# Nanobody design against bacterial hydroxyproline-2-epimerase

Target, hydroxyproline-2-epimerase: MAKHIFDCIDAHTCGNPVRLVRSGAPELIGENMMDKREHFIKDYYWILKSLMFEPRGHDLMSGGFLYQPKSDEFDVGILFIETSGCLPMCGHGTIGLVTIMIEEKLVIPKNKGMVILETPAGRVDAYFSVKNGKVSM

Starting nanobody, numbered sequentially along the chain: EVQLQESGGGLVQAGGSLRLSCAASGSIDRIASSGWYRQAPGKQREVVAVITVVDIIKYVDSVKGRFTISRDNAKNTVYLQMNSLKPEDTAVYYCNVALRDPYGTEEWGKGTLVTVSS

Modelled complex:
Amino acid sequence: MAKHIFDCIDAHTCGNPVRLVRSGAPELIGENMMDKREHFIKDYYWILKSLMFEPRGHDLMSGGFLYQPKSDEFDVGILFIETSGCLPMCGHGTIGLVTIMIEEKLVIPKNKGMVILETPAGRVDAYFSVKNGKVSM
Amino acid sequence: EVQLQESGGGLVQAGGSLRLSCAASGSIDRIASSGWYRQAPGKQREVVAVITVVDIIKYVDSVKGRFTISRDNAKNTVYLQMNSLKPEDTAVYYCNVALRDPYGTEEWGKGTLVTVSS
Repeated sequence: MAKHIFDCIDAHTCGNPVRLVRSGAPELIGENMMDKREHFIKDYYWILKSLMFEPRGHDLMSGGFLYQPKSDEFDVGILFIETSGCLPMCGHGTIGLVTIMIEEKLVIPKNKGMVILETPAGRVDAYFSVKNGKVSM
Repeated sequence: EVQLQESGGGLVQAGGSLRLSCAASGSIDRIASSGWYRQAPGKQREVVAVITVVDIIKYVDSVKGRFTISRDNAKNTVYLQMNSLKPEDTAVYYCNVALRDPYGTEEWGKGTLVTVSS
């Protein structure tokens, strides 16, 4: 049995539980997030089952990984996971993951009040504001 | 508190290579990102490269394709591999970390001199 350690940040955003994997994310092959998603599904789907299914997760939880995006047009690449699958896009997941990445300073947005995401489904511009260290979207 | 110790600076001819290292100690669990900045004589300090704890990387345009930032979590060390060095890269290079707190706390190393001769 291989030993794998995942360091996660769990939070609630707008009443939705979210899990961002801070370390332990797999290295994925792909020129973009769509290709990386295909690699994850092929070789790493066991990670989704390990993190998102009971006892470590549950059906209401959204999860995700952050990756270097395909180009400087984007601030960050996102891969979404939940019990229903490794989705190309997830609205609840986006809200939760953006909140965590900004509050925890995991990304370096090039534009004030906006982070540009590369998702497997394409570009997403996520707008946010910060008040007293707290993010709102 | 986080303490930073740079190493690897020196004199190199144009076209050469150096690798800078920055070892971090102390409250390292609070680090959100690490980076390299440089300050040439008579100029303001500028960002060179930044890497976050989730391996999101940014470079200043003038070093893209020549410099590579990386980190080794087991050694709590961040590296800057500098290839194809130019005289314009001559500067004191500083290691920097940003902490996960609402105040935007940063910690700086003392710097290491890189001199690139023609």

Every structure and effect reported here came from computational prediction, not from measurement.

## Round 1: alanine 32 to glycine, valine 53 to phenylalanine

When alanine 32 to glycine and valine 53 to phenylalanine were introduced into the starting nanobody, predicted binding declined sharply. In CDR1, Ala32 had rested against the target's Lys105, which glycine only grazed. In CDR2, Phe53 pressed against the target's Arg22, which valine had hardly reached, but the binder's Val50, Thr52 and Lys58 all lost their packing with target Ile108. That loss may have outweighed the new contact, though neither mutation could be blamed individually. The starting design remained the parent sequence.

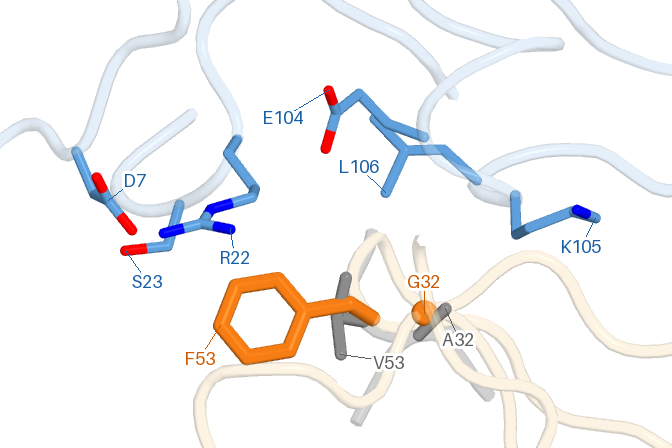
Valine 53 to phenylalanine and alanine 32 to glycine near target Arg22, Glu104, Lys105 and Leu106, with old side chains in gray, new ones in orange and target residues in blue. The close-ups each come from a single predicted structure, whose polar contacts are dashed; only those that persist from model to model count as bonds in the text.

## Round 2: alanine 32 to tryptophan, lysine 58 to phenylalanine

As for alanine 32 to tryptophan with lysine 58 to phenylalanine, the nanobody was predicted to bind far worse. It could not be placed reliably on the target, so the new contacts were unknown. In the parent, Lys58 of CDR2 formed a salt bridge with target Asp75 and lay against Ile108. Phenylalanine cannot supply that charge, and tryptophan may have been too large for alanine's place beside target Lys105. Both mutations were dropped.

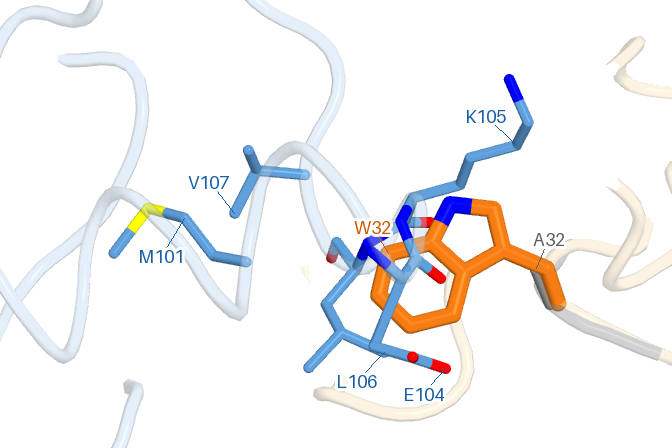
Alanine 32 to tryptophan, overlaid on the parent's pose, near target Met101, Glu104, Lys105, Leu106 and Val107.

## Round 3: isoleucine 57 to tryptophan

The call for isoleucine 57 to tryptophan was that predicted binding went up. Ile57 in CDR2 had hydrogen-bonded to the target's Gln68 through its backbone. Tryptophan kept that bond and also laid its side chain against Gln68. A broad indole ring can cover the flat amide and methylenes of a glutamine, which probably explained the gain, even though the binder's Val54 lost contact with target Leu66. Trp57 entered the parent sequence.

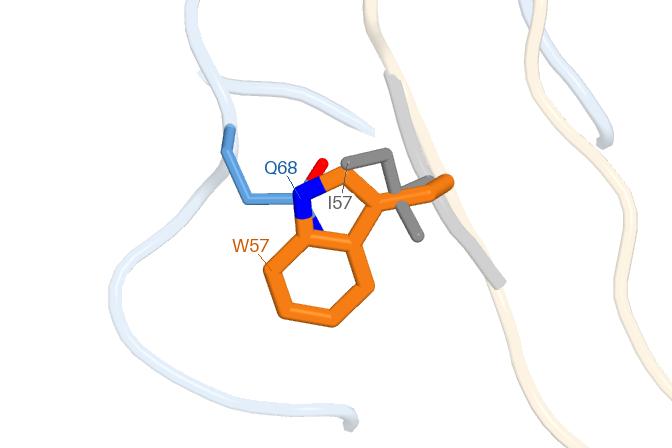
Isoleucine 57 to tryptophan beside target Gln68.

## Round 4: aspartate 55 to leucine, glycine 104 to serine

Once aspartate 55 to leucine and glycine 104 to serine were introduced, the nanobody became a much weaker binder in the prediction. Leu55 in CDR2 only brushed target Gln68, as aspartate had. Ser104 in CDR3 made a hydrogen bond to target Lys105, which glycine had scarcely touched. However, the binder's Val50 lost its contact with target Ile108, and Thr52 lost Val107. The new bond apparently could not offset looser hydrophobic packing, and the pair was discarded.

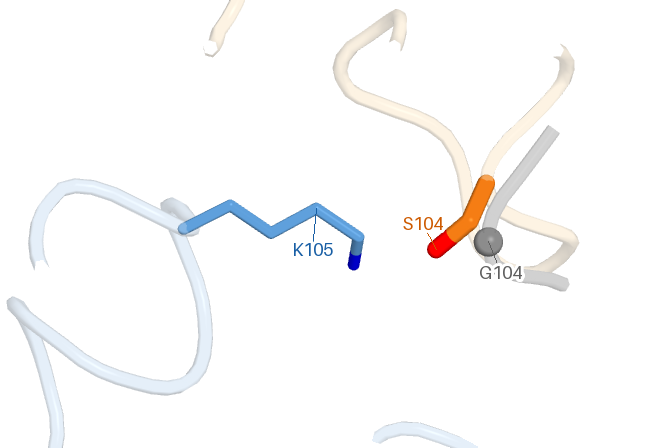
Glycine 104 to serine beside target Lys105.

## Round 5: serine 34 to threonine

When serine 34 to threonine was introduced into the parent sequence, predicted binding held steady. Neither side chain at this CDR1 position made a consistent contact with the target, so the extra methyl group presumably had little to act on. The parent kept Ser34.

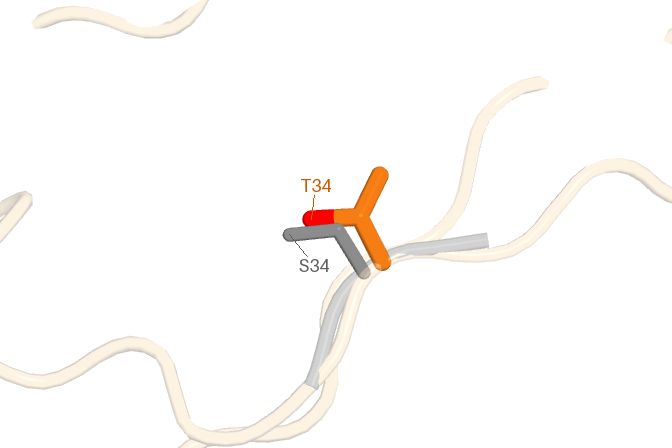
Serine 34 to threonine, with no target residue close enough to be drawn.

## Round 6: leucine 99 to tyrosine, glycine 104 to aspartate

As for leucine 99 to tyrosine with glycine 104 to aspartate, both in CDR3, the modelled nanobody ended up binding better. Tyr99 touched the target's Lys105 only lightly, like leucine before it. Asp104 replaced glycine's glancing contact with a salt bridge to the same lysine. Pairing a carboxylate with that positive charge was the most visible explanation, but the mutations were not tested separately. Both were carried forward.

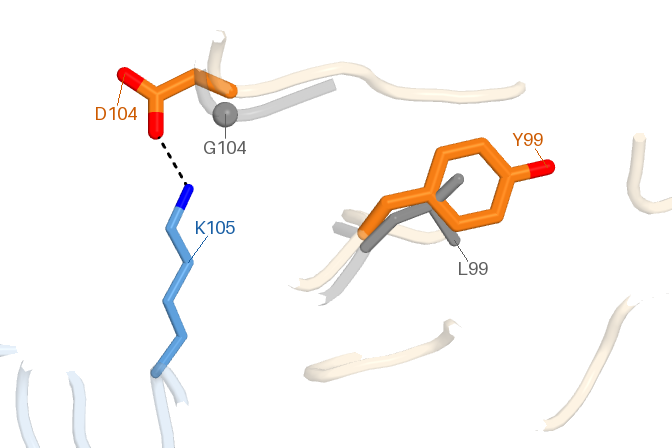
Glycine 104 to aspartate and leucine 99 to tyrosine around target Lys105.

## Round 7: aspartate 101 to glycine

For aspartate 101 to glycine, the call was that predicted binding stayed flat. This CDR3 residue hydrogen-bonded to target Lys105 through its backbone, and glycine did the same, suggesting that the side chain was dispensable. The binder's Tyr99 and Tyr103 gained backbone hydrogen bonds to Lys105 without any evident benefit. Asp101 stayed in the parent.

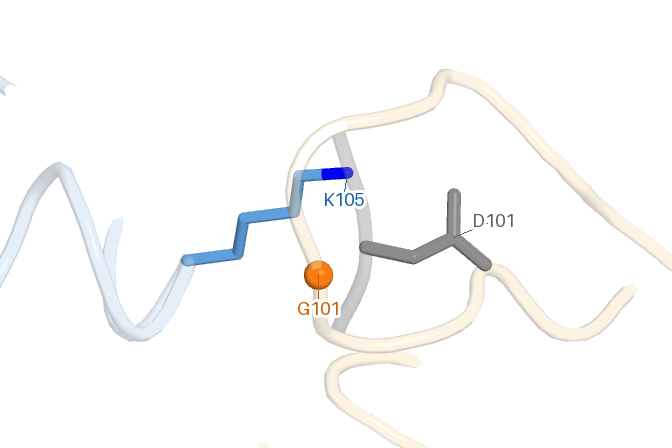
Aspartate 101 to glycine beside target Lys105.

## Round 8: isoleucine 56 to serine

Once isoleucine 56 to serine was introduced, the nanobody was expected to be a far weaker binder, and no dependable binding arrangement emerged. Ile56 in CDR2 had nestled against Tyr67 and Val76, both on strands of the target. A small, polar serine would leave that hydrophobic patch largely uncovered, which suggested that the isoleucine served as an anchor. Ile56 was retained.

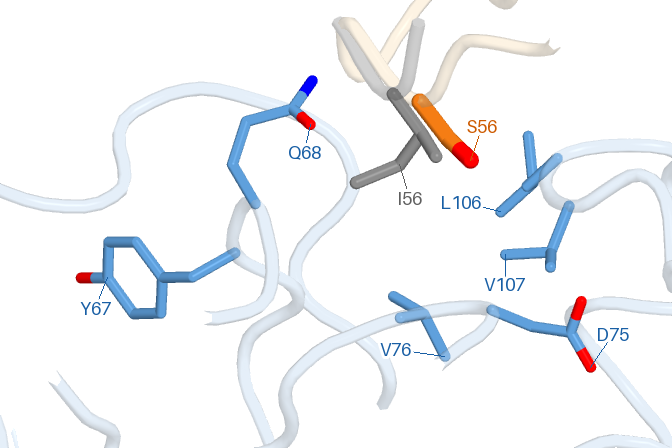
Isoleucine 56 to serine among target Tyr67, Gln68, Asp75, Val76, Leu106 and Val107.

## Round 9: threonine 52 to phenylalanine

When threonine 52 to phenylalanine was introduced, predicted binding fell steeply. Thr52 in CDR2 had hydrogen-bonded to the backbone of target Leu106 while fitting against Leu106, Val107 and Ile108. Phenylalanine kept the packing but, lacking a hydroxyl, lost the bond.

The binder's Val50 also lost Ile108, and Lys58 lost both its salt bridge to target Asp75 and its hydrogen bond to the Ile108 backbone. New contacts from Val53 to target Arg22, and from Val54 and Ile56 to target Leu66, suggested that the bulky ring had shifted CDR2. The parent kept Thr52.

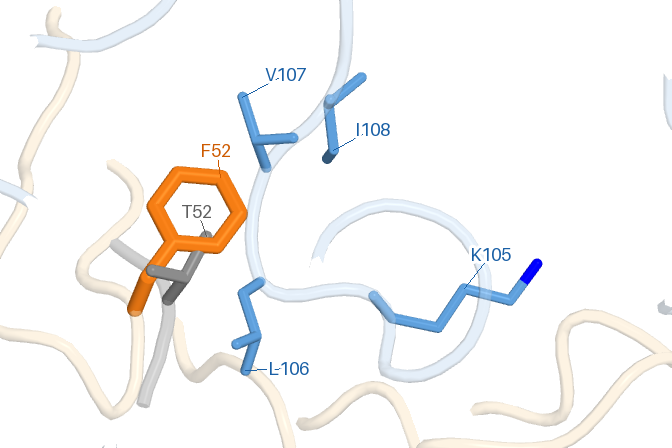
Threonine 52 to phenylalanine beside target Lys105, Leu106, Val107 and Ile108.

## Round 10: serine 34 to threonine, alanine 98 to leucine

As for serine 34 to threonine with alanine 98 to leucine, the nanobody was predicted to bind better. Position 34 again made no lasting contact. In CDR3, Ala98 had made none either, but leucine reached the target's Lys105, and neighboring Tyr99 gained a backbone hydrogen bond to that residue. The methylenes of a lysine offer a good surface for a nonpolar side chain. Since Thr34 alone had been neutral on an earlier parent, Leu98 was the likelier source of the gain. Both joined the parent sequence.

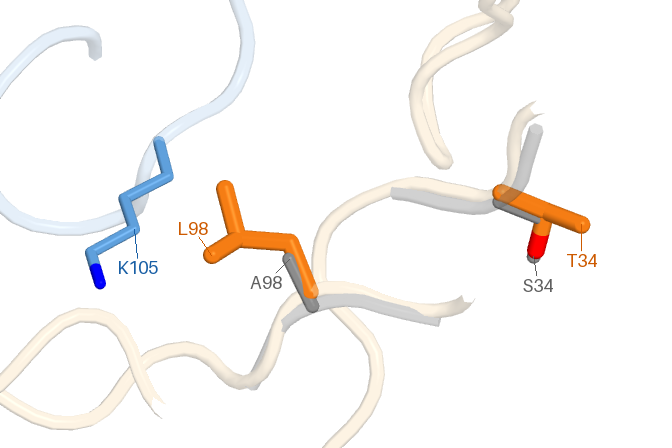
Alanine 98 to leucine and serine 34 to threonine, shown with target Lys105.

## Round 11: valine 54 to tyrosine, tyrosine 99 to arginine

The call for valine 54 to tyrosine with tyrosine 99 to arginine was that predicted binding went far down. Val54 in CDR2 had sat against target Arg22 and Leu106. Tyrosine kept those contacts, reached Leu20 and Leu66, and hydrogen-bonded to the backbones of target Val21 and Leu66.

In CDR3, however, Arg99 lost tyrosine's backbone hydrogen bond to target Lys105, and Asp101 lost its own. Repulsion between arginine and lysine may have unsettled the loop, although a cost from the larger Tyr54 could not be excluded. Neither mutation was kept.

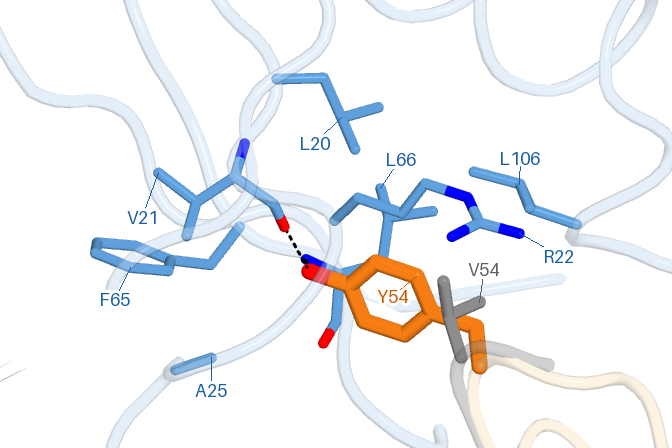
Valine 54 to tyrosine among target Leu20, Val21, Arg22, Leu66 and Leu106.

## Round 12: aspartate 104 to tryptophan

Once aspartate 104 to tryptophan was introduced, the nanobody became a much weaker binder by prediction, and its position on the target was uncertain. The mutation removed the carboxylate that had paired with target Lys105. Because glycine had been tolerated here in earlier parents, the bulk of tryptophan may have mattered as well as the missing charge. Asp104 stayed.

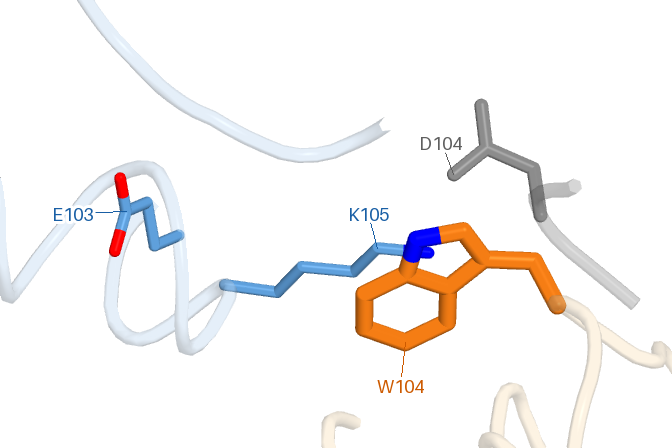
Aspartate 104 to tryptophan, overlaid on the parent's pose, near target Glu103 and Lys105.

## Round 13: threonine 52 to serine, aspartate 104 to glycine

When threonine 52 to serine and aspartate 104 to glycine were introduced, computed binding declined greatly, with no trustworthy model of the complex. Serine retained a hydroxyl but lacked threonine's methyl group, which probably helped it fit against target Leu106, Val107 and Ile108. Glycine could not form the salt bridge to target Lys105. The share of each loss was unknown, and the parent was unchanged.

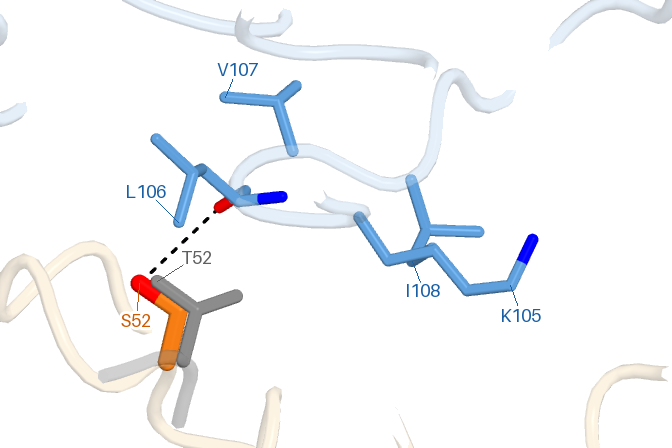
Threonine 52 to serine beside target Lys105, Leu106, Val107 and Ile108.

## Round 14: isoleucine 56 to tyrosine

As for isoleucine 56 to tyrosine, the nanobody ended up binding far worse in the prediction. Tyrosine kept isoleucine's contact with target Val76 but left Tyr67, reaching instead to Asp75, Val107 and Ile108 and hydrogen-bonding to the Asp75 backbone. Meanwhile the binder's Thr52 lost Val107 and Ile108, and Lys58 lost its salt bridge. The ring seemed to gain contacts by displacing its neighbors. Together with round 8, this pointed to a need for a medium-sized hydrophobic residue, and Ile56 remained.

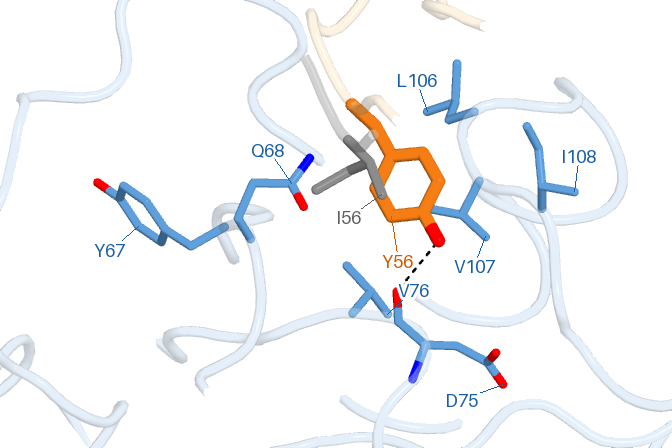
Isoleucine 56 to tyrosine among target Tyr67, Asp75, Val76, Val107 and Ile108.

## Round 15: valine 53 to proline

For valine 53 to proline, the call was a large drop in predicted binding. Valine had only skimmed target Arg22 and Leu106, whereas proline settled against Leu106. The binder's Val54 gained contact with target Leu66 and Ile56 with Gln68, while Lys58 lost its packing with Ile108. These shifts did not readily explain so large a drop; proline's constrained backbone may have strained CDR2. The mutation was discarded.

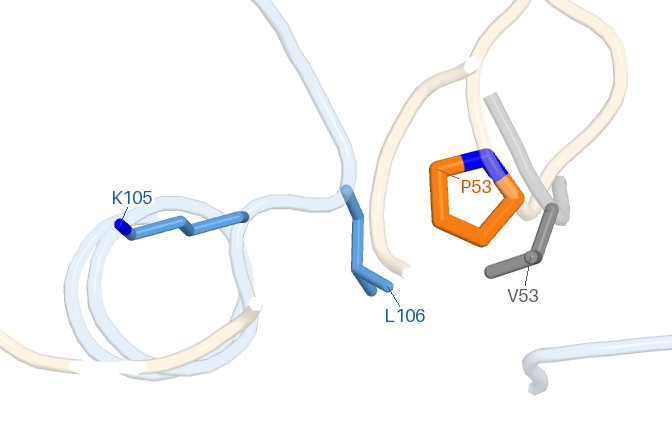
Valine 53 to proline beside target Lys105 and Leu106.

## Round 16: tryptophan 57 to isoleucine, leucine 98 to asparagine

Once tryptophan 57 to isoleucine and leucine 98 to asparagine were introduced, the nanobody was predicted to be a weaker binder. Ile57 preserved the backbone hydrogen bond to target Gln68 but gave up tryptophan's side-chain contact. Polar Asn98 did not maintain leucine's contact with target Lys105. The decline agreed with rounds 3 and 10, though it could not be divided between the mutations. The parent kept Trp57 and Leu98.

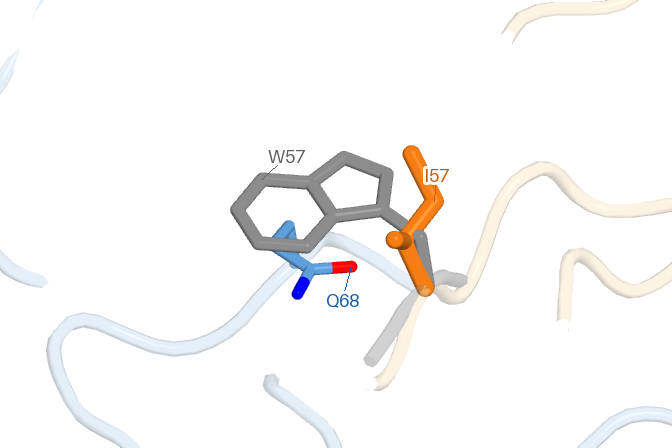
Tryptophan 57 to isoleucine beside target Gln68.

## Round 17: valine 50 to leucine, valine 53 to threonine

When valine 50 to leucine and valine 53 to threonine were introduced, predicted binding was essentially unchanged. Leu50 in CDR2 lay against target Ile108 as valine had, and Thr53, similar in shape to valine, stayed at the fringe of target Leu106. The binder's Arg100 gained a hydrogen bond to the backbone of target Glu104, with no apparent benefit. These conservative mutations seemed tolerated but were not carried forward.

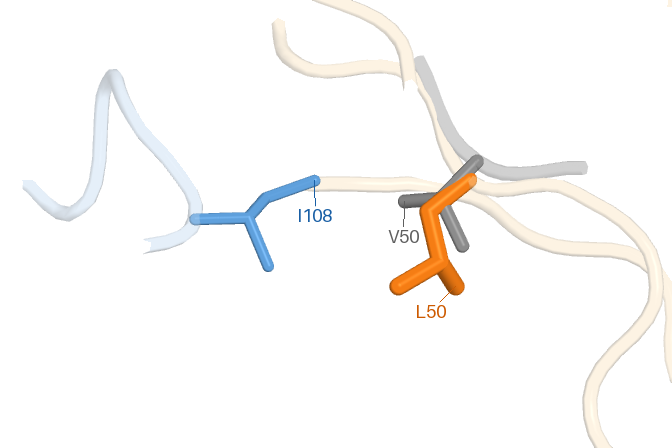
Valine 50 to leucine beside target Ile108.

## The best design

The best design was the one from round 10: EVQLQESGGGLVQAGGSLRLSCAASGSIDRIASTGWYRQAPGKQREVVAVITVVDIWKYVDSVKGRFTISRDNAKNTVYLQMNSLKPEDTAVYYCNVLYRDPYDTEEWGKGTLVTVSS

It carried serine 34 to threonine, isoleucine 57 to tryptophan, alanine 98 to leucine, leucine 99 to tyrosine and glycine 104 to aspartate. It was predicted to bind far better than the starting nanobody, with a confidently modelled interface.

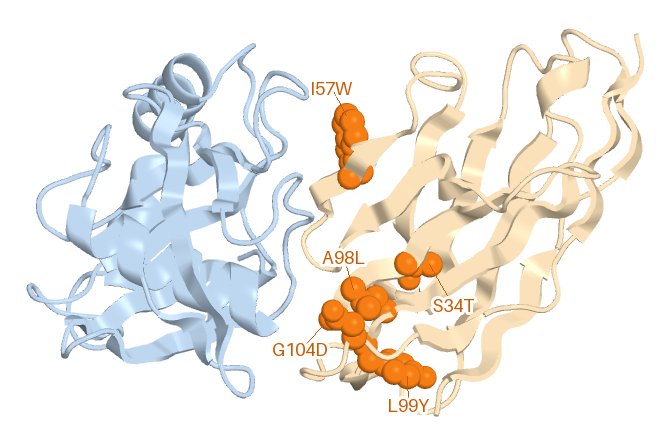
The final complex, with the target in pale blue, the binder in pale orange and side chains that differ from the start as orange spheres.

## What the target wants from a binder

The predictions favored a closely fitted CDR2. That meant a small, branched, hydroxyl-bearing Thr52 against target Leu106 to Ile108, a medium-sized hydrophobic Ile56 against Tyr67 and Val76, and a broad aromatic Trp57 against Gln68. The best design also kept an aliphatic residue at position 50 against target Ile108, Val54 against Arg22 and Leu106, and a positive Lys58 paired with Asp75.

In CDR3, the favored designs surrounded target Lys105 with nonpolar Leu98, acidic Asp104 and backbone hydrogen bonds from positions 99 and 101, with Ala32 of CDR1 alongside. Salt bridges from the binder's Arg100 to target Glu104 and from framework Lys64 to target Asp72 were also present, but were never tested by mutation.

The predictions argued against aromatic rings at binder positions 52, 56 and 104, serine at 56 and proline at 53. Arginine at 99 and the loss of Lys58 were suspect, though each was tried only alongside another mutation. Added contacts did not pay off when they came at the cost of the CDR2 packing with target Ile108 or the hydrogen bonds to target Lys105.